The target is an ABM domain-containing protein, of which the sequence here may represent a single domain. Its modelled binding site spans several β-strands, the adjoining loops, the end of a helix and the N-terminal segment. The binder is a nanobody (VHH). All structures and binding effects described here are computed, and none has been measured.

Target sequence: MVDIGGVRLSGRMICATKAEADAVRQHLDAHIERTRAEPGCLLFEITPLGGGHAWSVEELWTDAPTFREHQRRAADSAWGRATAGIERRYRVEGLTPED

Starting nanobody: EVQLLESGGGEVQPGGSLRLSCAASGFTVGSHVISWYRQAPGKQREWVSIINYNSKTYYAESVKGRFTISRDNAKNTLYLQMSSLRAEDTAVYYCARYGRQNLYDGPSKFGLYWGQGTLVTVKP

A model of the two together, with the target as the first chain:
């Protein structure tokens, strides 16, 4: 199993409406490009699951501070605003409550 | 079909050097996150090094300064240059690609896809 000592996020984004799925498609490429350039980003994959309404999400980060900075920036971005209401079923490993 | 084939392992004296290769097929090494892992006898498989989308490299603390990960996109091959080898570096070394095996796989198939490994033995 992977043991990099960093933070792993895995899961799905699940859109309830066509409008939500359209927002993902509209903003996804720019979000991926910016995220992969961020400090500490080891892996960032958001991949459609078929059927047009759900995406898998896989992330690896070097440590908790870089992961948290990404989350802050993403929430304040055009991506974050456009996708804020979309259901996310995520598991995060390597993070403590203080982090 | 994704395949990874490691080579370059062998026996070496302490302080010696080896270069491991990982020939990839079914994907391009330059567009994926790929890493080296190792497994010593009786131990859990552990991460060694990773190279990502922007060719940024990261290393486990135990190998930092001694090992260098790189890739050759023209040959579709990942490398691990090992130097200043120690007895504790004795292990089977694996290259691994993150992602899904096939484009049609669901999210439960996302993970590490491994080669068969190559043995490195550093003599006591």
């Amino acid at each position: 199993m992977v043991d990099i000592g960093g933070v792993r996020l895995s899961g799905r984004m699940i859109c309830a409406t066509k409008a939500e799925a359209d927002a993902v498609r509209q903003h996804l490429d720019a979000h991926i490009e910016r995220t992969r350039a961020e400090p500490g980003c080891l892996l960032f994959e958001i991949t459609p699951l078929g059927g047009g309404h759900a995406w898998s999400v896989e992330e690896l980060w070097t440590d908790a501070p870089t992961f948290r900075e990404h989350q802050r920036r993403a929430a304040d971005s055009a991506w974050g605003r456009a996708t804020a209401g979309i259901e996310r079923r995520y598991r995060v490993e390597g993070l403590t409550p203080e982090d | 079909e994704v395949q990874l084939l490691e080579s370059g392992g062998g026996e070496v004296q302490p302080g010696g050097s080896l270069r491991l290769s990982c020939a990839a097929s079914g994907f391009t090494v330059g567009s994926h996150v790929i890493s080296w892992y190792r497994q010593a006898p009786g131990k859990q498989r552990e991460w060694v090094s990773i190279i990502n989308y922007n060719s940024k490299t990261y290393y486990a603390e135990s190998v930092k300064g001694r090992f260098t990960i790189s890739r050759d996109n023209a040959k579709n091959t990942l490398y691990l240059q090992m130097s200043s080898l120690r007895a504790e570096d004795t292990a089977v070394y694996y290259c691994a690609r993150y992602g899904r095996q096939n484009l049609y796989d669901g999210p439960s198939k996302f993970g590490l896809y491994w080669g068969q490994g190559t043995l490195v033995t550093v003599k006591p």

Residues are numbered sequentially along each chain, not by an antibody scheme. In the starting model, binder Val33 (CDR1), Tyr53 (CDR2), and Tyr98 and Phe110 (CDR3) gather around target Leu43. Binder Asn52, Tyr53 and Asn54 hydrogen-bond to the target backbone, while framework residues Tyr37 and Trp47 meet target Val2 and Ile4. Each variant is made from and compared with the reference, the best design so far, which is initially the starting nanobody.

## Variant 1: V33L

Binder Val33 in CDR1 rests against target Leu43, and V33L lengthens it by one carbon. The mutation is predicted to weaken binding greatly and is dropped. No reliable pose emerges, possibly because the space beside Leu43 suits only a short, β-branched side chain.

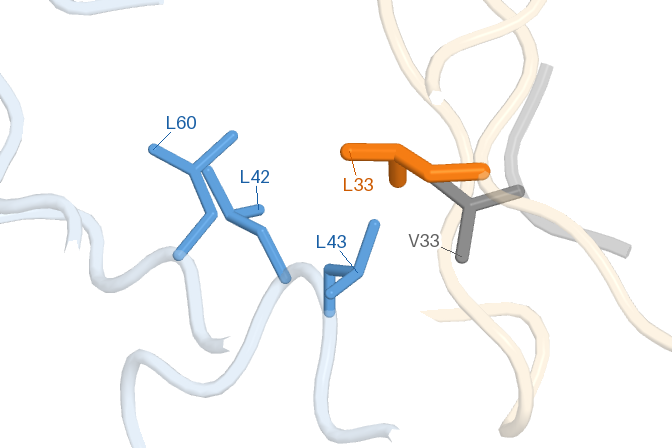
V33L is shown with target Leu42, Leu43 and Leu60, with the old side chain in gray, the new one in orange and target residues in blue. Here and below, any dashes link polar atoms that lie close in one sampled model; some don't hold up in repeat predictions, and the text doesn't count them.

## Variant 2: F110N

F110N puts a small amide in place of the CDR3 ring that lies against target Leu43, Glu45 and Glu58. It is predicted to destabilize the complex severely, so Phe110 stays. The binder cannot be placed with confidence, and asparagine is probably too small and polar to cover the same surface.

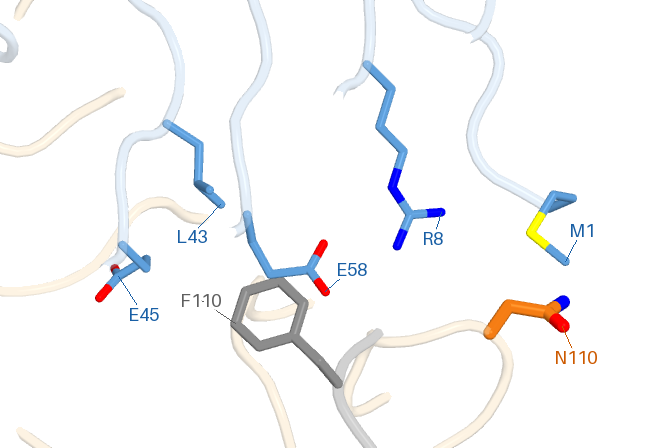
F110N is overlaid on the reference pose beside target Met1, Arg8, Leu43, Glu45 and Glu58.

## Variant 3: V33M

V33M exchanges the binder valine touching target Leu43 for flexible, unbranched methionine. This is predicted to weaken binding sharply, and the reference is unchanged. The model again lacks a dependable pose. Since both leucine and methionine are hydrophobic, the limitation is likely one of size or shape.

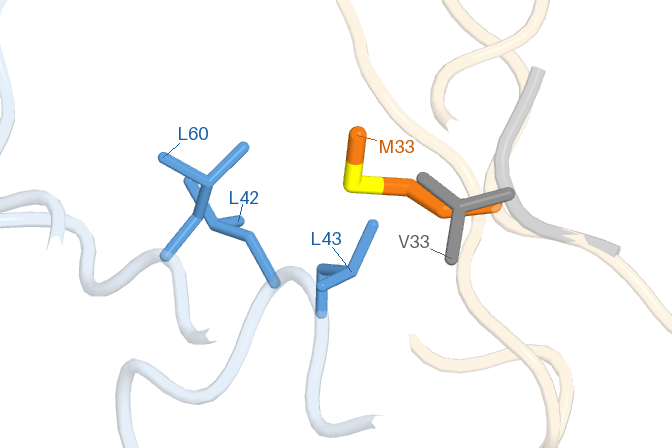
V33M is shown near target Leu42, Leu43 and Leu60.

## Variant 4: Q101L

Binder Gln101 in CDR3 has no persistent contact with the target. Making it nonpolar through Q101L is predicted to strengthen binding, and this variant becomes the reference. Leu101 has no steady partner either, but binder Ile50 now meets target Leu42, and binder Pro107 leaves target Leu49. The benefit may be indirect, through the conformation of the loop.

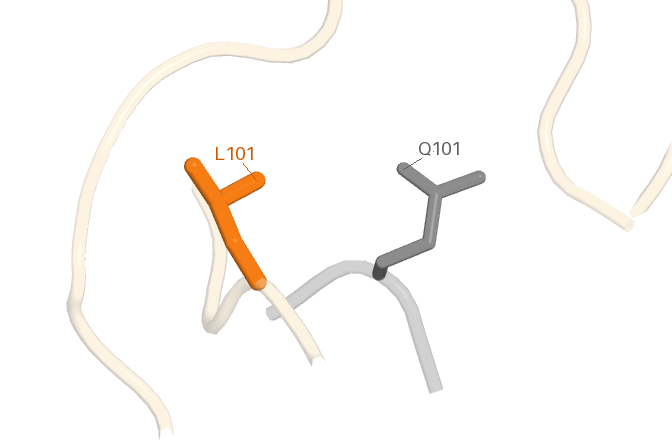
Q101L is shown with no target residue close enough to draw.

## Variant 5: L103D

L103D introduces a negative charge at a CDR3 position that does not steadily engage the target. Predicted binding is essentially unchanged, and the mutation is not carried forward. Asp103 also finds no lasting partner, which may explain the tolerance. The contact between binder Ile50 and target Leu42 disappears, suggesting that it contributes little.

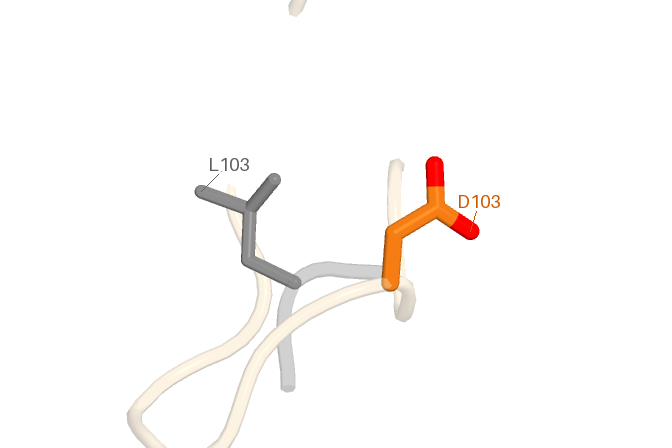
L103D is shown with no target residue in drawing range.

## Variant 6: R100P

Binder Arg100 in CDR3 only grazes target Thr47, Pro48, Leu49 and Ser56, and R100P replaces it with proline. The change is predicted to destabilize the complex and is set aside. Pro100 makes no steady contact, although binder Tyr98 gains one with target Val2. The cost may come from losing arginine's reach or from constraining the loop backbone.

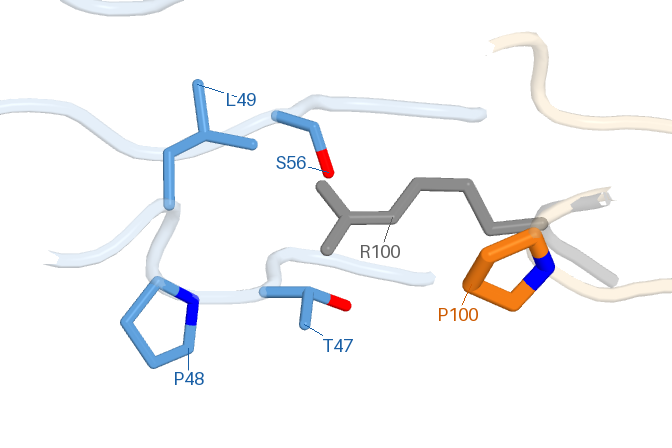
R100P is shown with target Thr47, Pro48, Leu49 and Ser56.

## Variant 7: L112Y

L112Y places a phenol ring late in CDR3, where leucine contacts target Met1. It is predicted to weaken binding, so leucine is retained. Tyr112 still touches Met1, and binder Tyr98 gains a hydrogen bond to target Arg8, but binder Phe110 separates from target Leu43. The larger side chain may rearrange CDR3 at the expense of central packing.

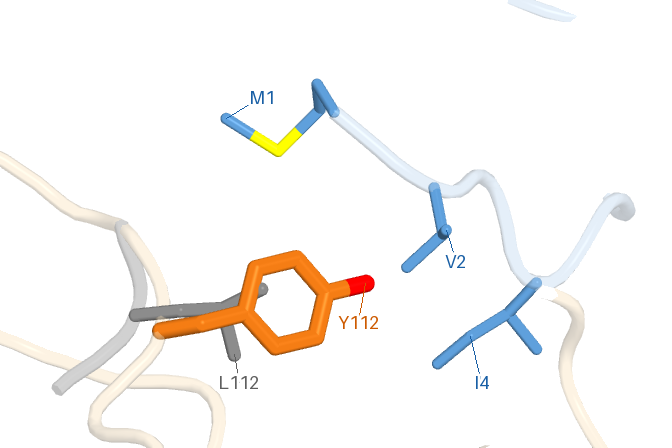
L112Y is shown beside target Met1, Val2 and Ile4.

## Variant 8: Y53D

Binder Tyr53 in CDR2 lies against target Arg36 and Leu43 and hydrogen-bonds to Glu45 and the backbone of Phe44. Substituting aspartate, Y53D, is predicted to destabilize the complex greatly, and the reference stands. No trustworthy pose is obtained. A short carboxylate probably cannot replace the ring's packing and may be repelled by Glu45.

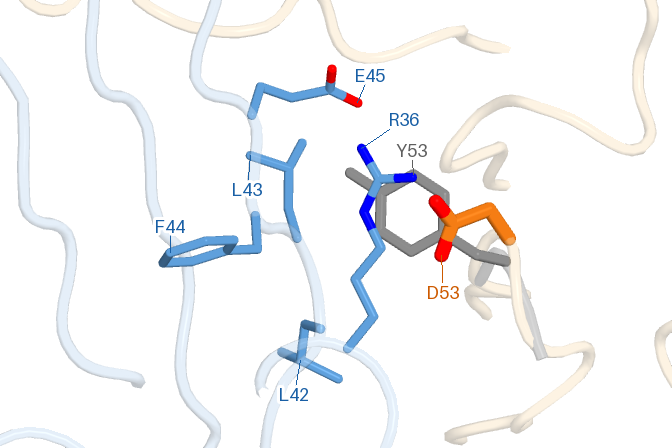
Y53D is overlaid on the reference pose with target Arg36 and Leu42 through Glu45.

## Variant 9: N52L

N52L replaces the CDR2 asparagine that hydrogen-bonds to the backbone of target Cys41 with a nonpolar residue of similar size. Binding is predicted to weaken drastically, and the mutation is discarded. The binder's placement becomes uncertain. Leucine's side chain cannot form hydrogen bonds, so it would likely leave a target backbone group covered but unsatisfied.

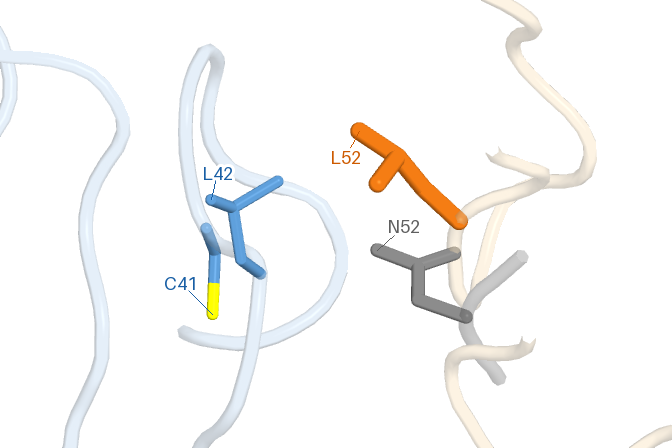
N52L is shown next to target Cys41 and Leu42.

## Variant 10: Y53F

Y53F removes only the hydroxyl from binder Tyr53, which contacts target Arg36 and Leu43 and hydrogen-bonds to Glu45 and the Phe44 backbone. The mutation is predicted to weaken binding greatly, and tyrosine is kept. There is no reliable pose to inspect, but together with Y53D the result suggests that this position needs both the ring and its polar tip.

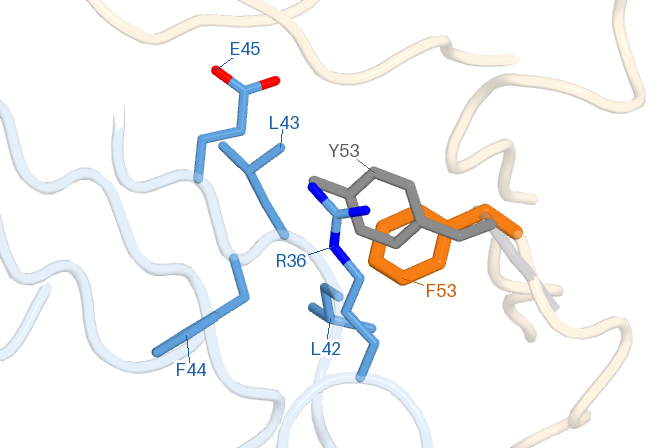
Y53F is shown with target Arg36 and Leu42 through Glu45.

## Variant 11: Y98P

Near the start of CDR3, binder Tyr98 touches target Met1, Leu43 and Leu60 in the reference. Y98P is predicted to destabilize the complex severely and is not adopted. The model yields no convincing bound arrangement. Proline removes both a broad packing surface and a backbone NH, and may distort the base of the loop.

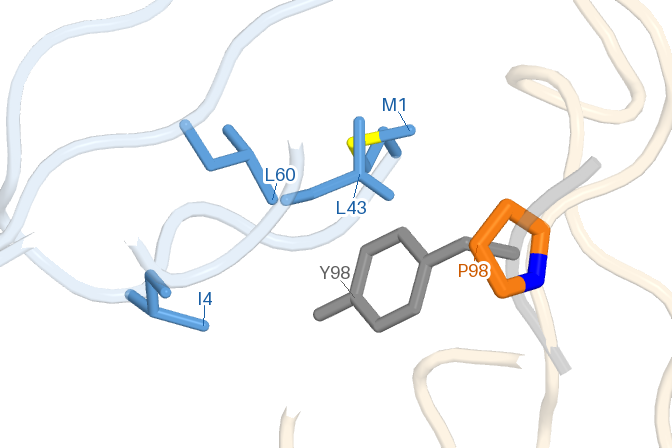
Y98P is overlaid on the reference pose near target Met1, Ile4, Leu43 and Leu60.

## Variant 12: F110L

F110L substitutes an aliphatic side chain for the binder ring that spans target Met1, Leu43, Glu45 and Glu58. It is predicted to weaken binding by a wide margin, leaving the reference as it is. Of those four partners, Leu110 keeps only Leu43. As with F110N, the likely deficit is the breadth of the aromatic ring, which hydrophobicity alone does not replace.

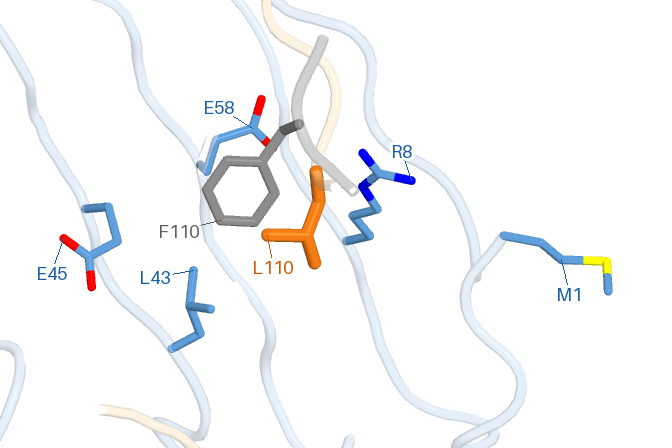
F110L is shown with target Met1, Arg8, Leu43, Glu45 and Glu58.

## Variant 13: Y58V

Binder Tyr58 in CDR2 sits against target Leu42 and Thr62, and Y58V trims it to a small branched side chain. This is predicted to stabilize the complex, and the variant, which also carries Q101L, becomes the reference. Val58 keeps the Leu42 contact, and binder Asn52 gains a hydrogen bond to the Leu42 backbone. Binder Ile50 and Tyr98 lose their contacts with target Leu42 and Leu60, respectively. The smaller residue may let CDR2 settle more favorably against the target backbone.

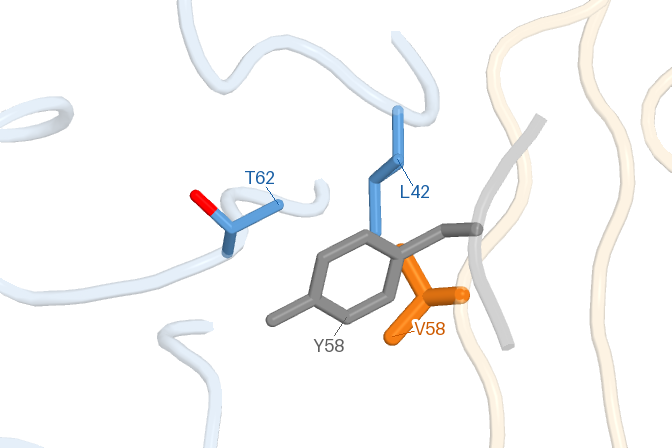
Y58V is shown beside target Leu42 and Thr62.

## Variant 14: L112Y

L112Y is now made in the reference containing Val58, where binder Leu112 has no steady target contact. Here it is predicted to weaken binding greatly and is again dropped. Tyr112 rests on target Met1 and hydrogen-bonds to the backbone of Met1 and Val2. Binder Tyr98 gains hydrogen bonds to target Arg8 and Glu58, and binder Arg100 meets target Thr47. However, binder Phe110 once more leaves target Leu43, suggesting that the added contacts cannot make up for disturbed central packing.

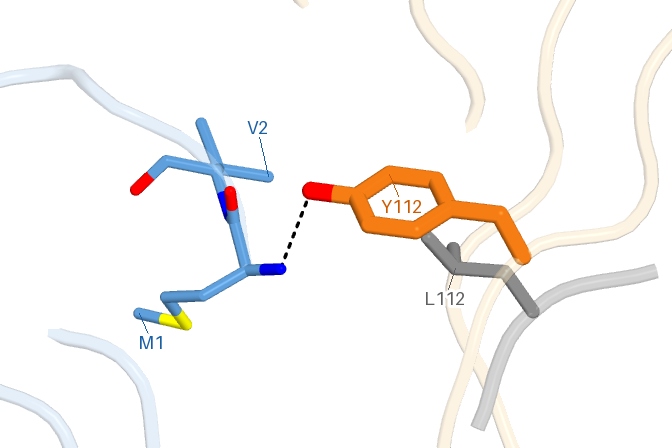
L112Y is shown with target Met1 and Val2.

## Variant 15: R100P

In the current reference, binder Arg100 hydrogen-bonds to target Ser56. R100P in this setting is predicted to destabilize the complex, so arginine remains. Pro100 touches target Thr47 but cannot supply that bond. Because proline is also unfavorable when arginine only brushes the target, backbone restriction may contribute in both cases.

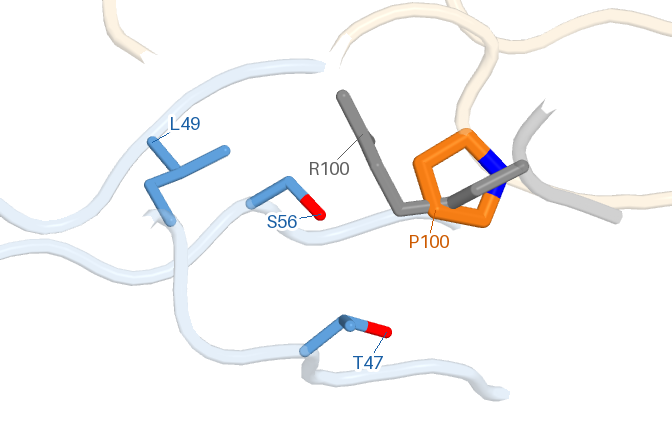
R100P is shown near target Thr47, Leu49 and Ser56.

## Variant 16: G99R

G99R adds a long, charged side chain to a CDR3 glycine that has no lasting target contact. The mutation is predicted to weaken binding sharply and is not kept. Arg99 finds no steady partner, and the binder shifts on the target. Binder Arg100 trades its bond to target Ser56 for contact with Thr47, while binder Phe110 loses target Leu43 and gains Arg8. Glycine's small size or backbone freedom probably helps CDR3 adopt its bound shape.

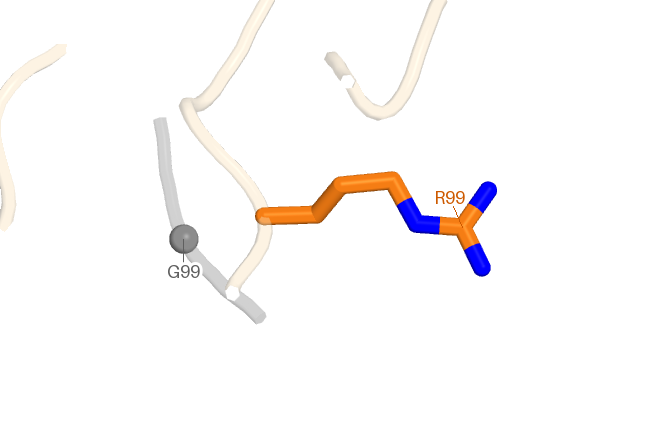
G99R is shown with no target residue near enough to include.

## Variant 17: Y98F

Y98F deletes the hydroxyl of binder Tyr98, which now contacts target Met1 and Leu43. It is predicted to destabilize the complex greatly, and the reference holds. Phe98 retains Leu43 and touches target Val2 instead of Met1. The hydroxyl has no steady hydrogen bond to the target in the reference, so the contacts do not explain so large an effect.

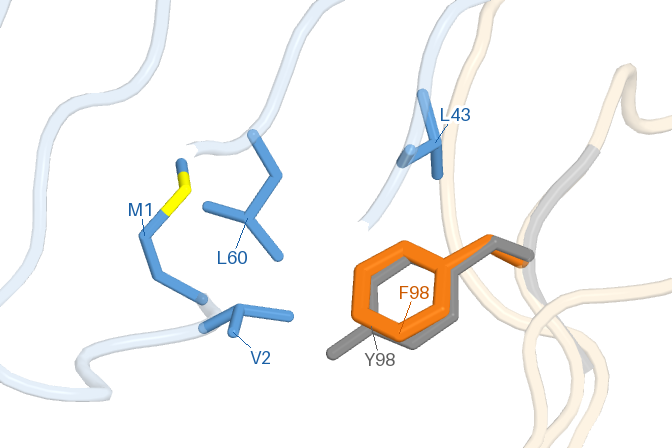
Y98F is shown with target Met1, Val2, Leu43 and Leu60.

## Variant 18: G111Y

Binder Gly111 follows Phe110 in CDR3 and has no persistent target contact, and G111Y gives it a bulky ring. Binding is predicted to weaken severely, so glycine stays. Tyr111 does not steadily engage the target, yet the binder moves. Binder Tyr98 reaches target Val2, the backbone of binder Leu103 hydrogen-bonds to target Arg12, and binder Ser108 hydrogen-bonds to the backbone of target Gly11. As at position 99, replacing glycine may force a less favorable loop conformation.

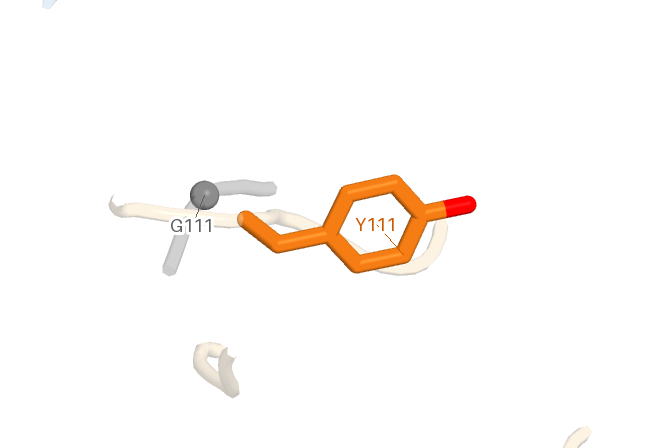
G111Y is shown with no target residue close enough to appear.

## The final design

The best design overall is variant 13, which carries Q101L and Y58V.

Final nanobody: EVQLLESGGGEVQPGGSLRLSCAASGFTVGSHVISWYRQAPGKQREWVSIINYNSKTVYAESVKGRFTISRDNAKNTLYLQMSSLRAEDTAVYYCARYGRLNLYDGPSKFGLYWGQGTLVTVKP

Together, the two mutations are predicted to strengthen binding greatly over the start, although the modelled interface is only moderately confident.

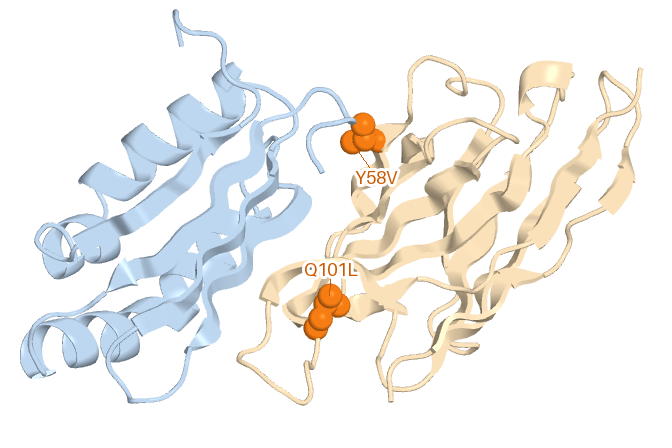
The final complex is shown with the target in pale blue, the binder in pale orange and the side chains changed by Y58V and Q101L as orange spheres.

## What the target wants from a binder

The predictions favor a closely fitted cluster around target Leu43: a compact valine at binder position 33, tyrosines at 53 and 98, and a phenylalanine at 110 broad enough to reach target Met1, Glu45 and Glu58 as well. Beside this cluster, they favor polar CDR2 side chains that bond to the target backbone. In the final model, binder Asn52 pairs with target Cys41 and Leu42, and binder Tyr53 with target Phe44. Binder Asn54 and Lys56 do likewise with target Arg36 and Glu38, although no variant tests them.

Around this core, the predictions prefer valine to tyrosine at binder position 58, next to target Leu42, and arginine to proline at 100, within reach of target Ser56. Leucine is preferred to glutamine at 101, apparently for an indirect reason.

The predictions argue against longer side chains at binder position 33, a nonpolar replacement at 52, loss of the hydroxyl at 53 or 98, proline at 98 or 100, and smaller residues at 110. They also disfavor added bulk at Gly99, Gly111 and Leu112, even when it brings new contacts, probably because CDR3 must keep the shape that presents its aromatic rings to the target.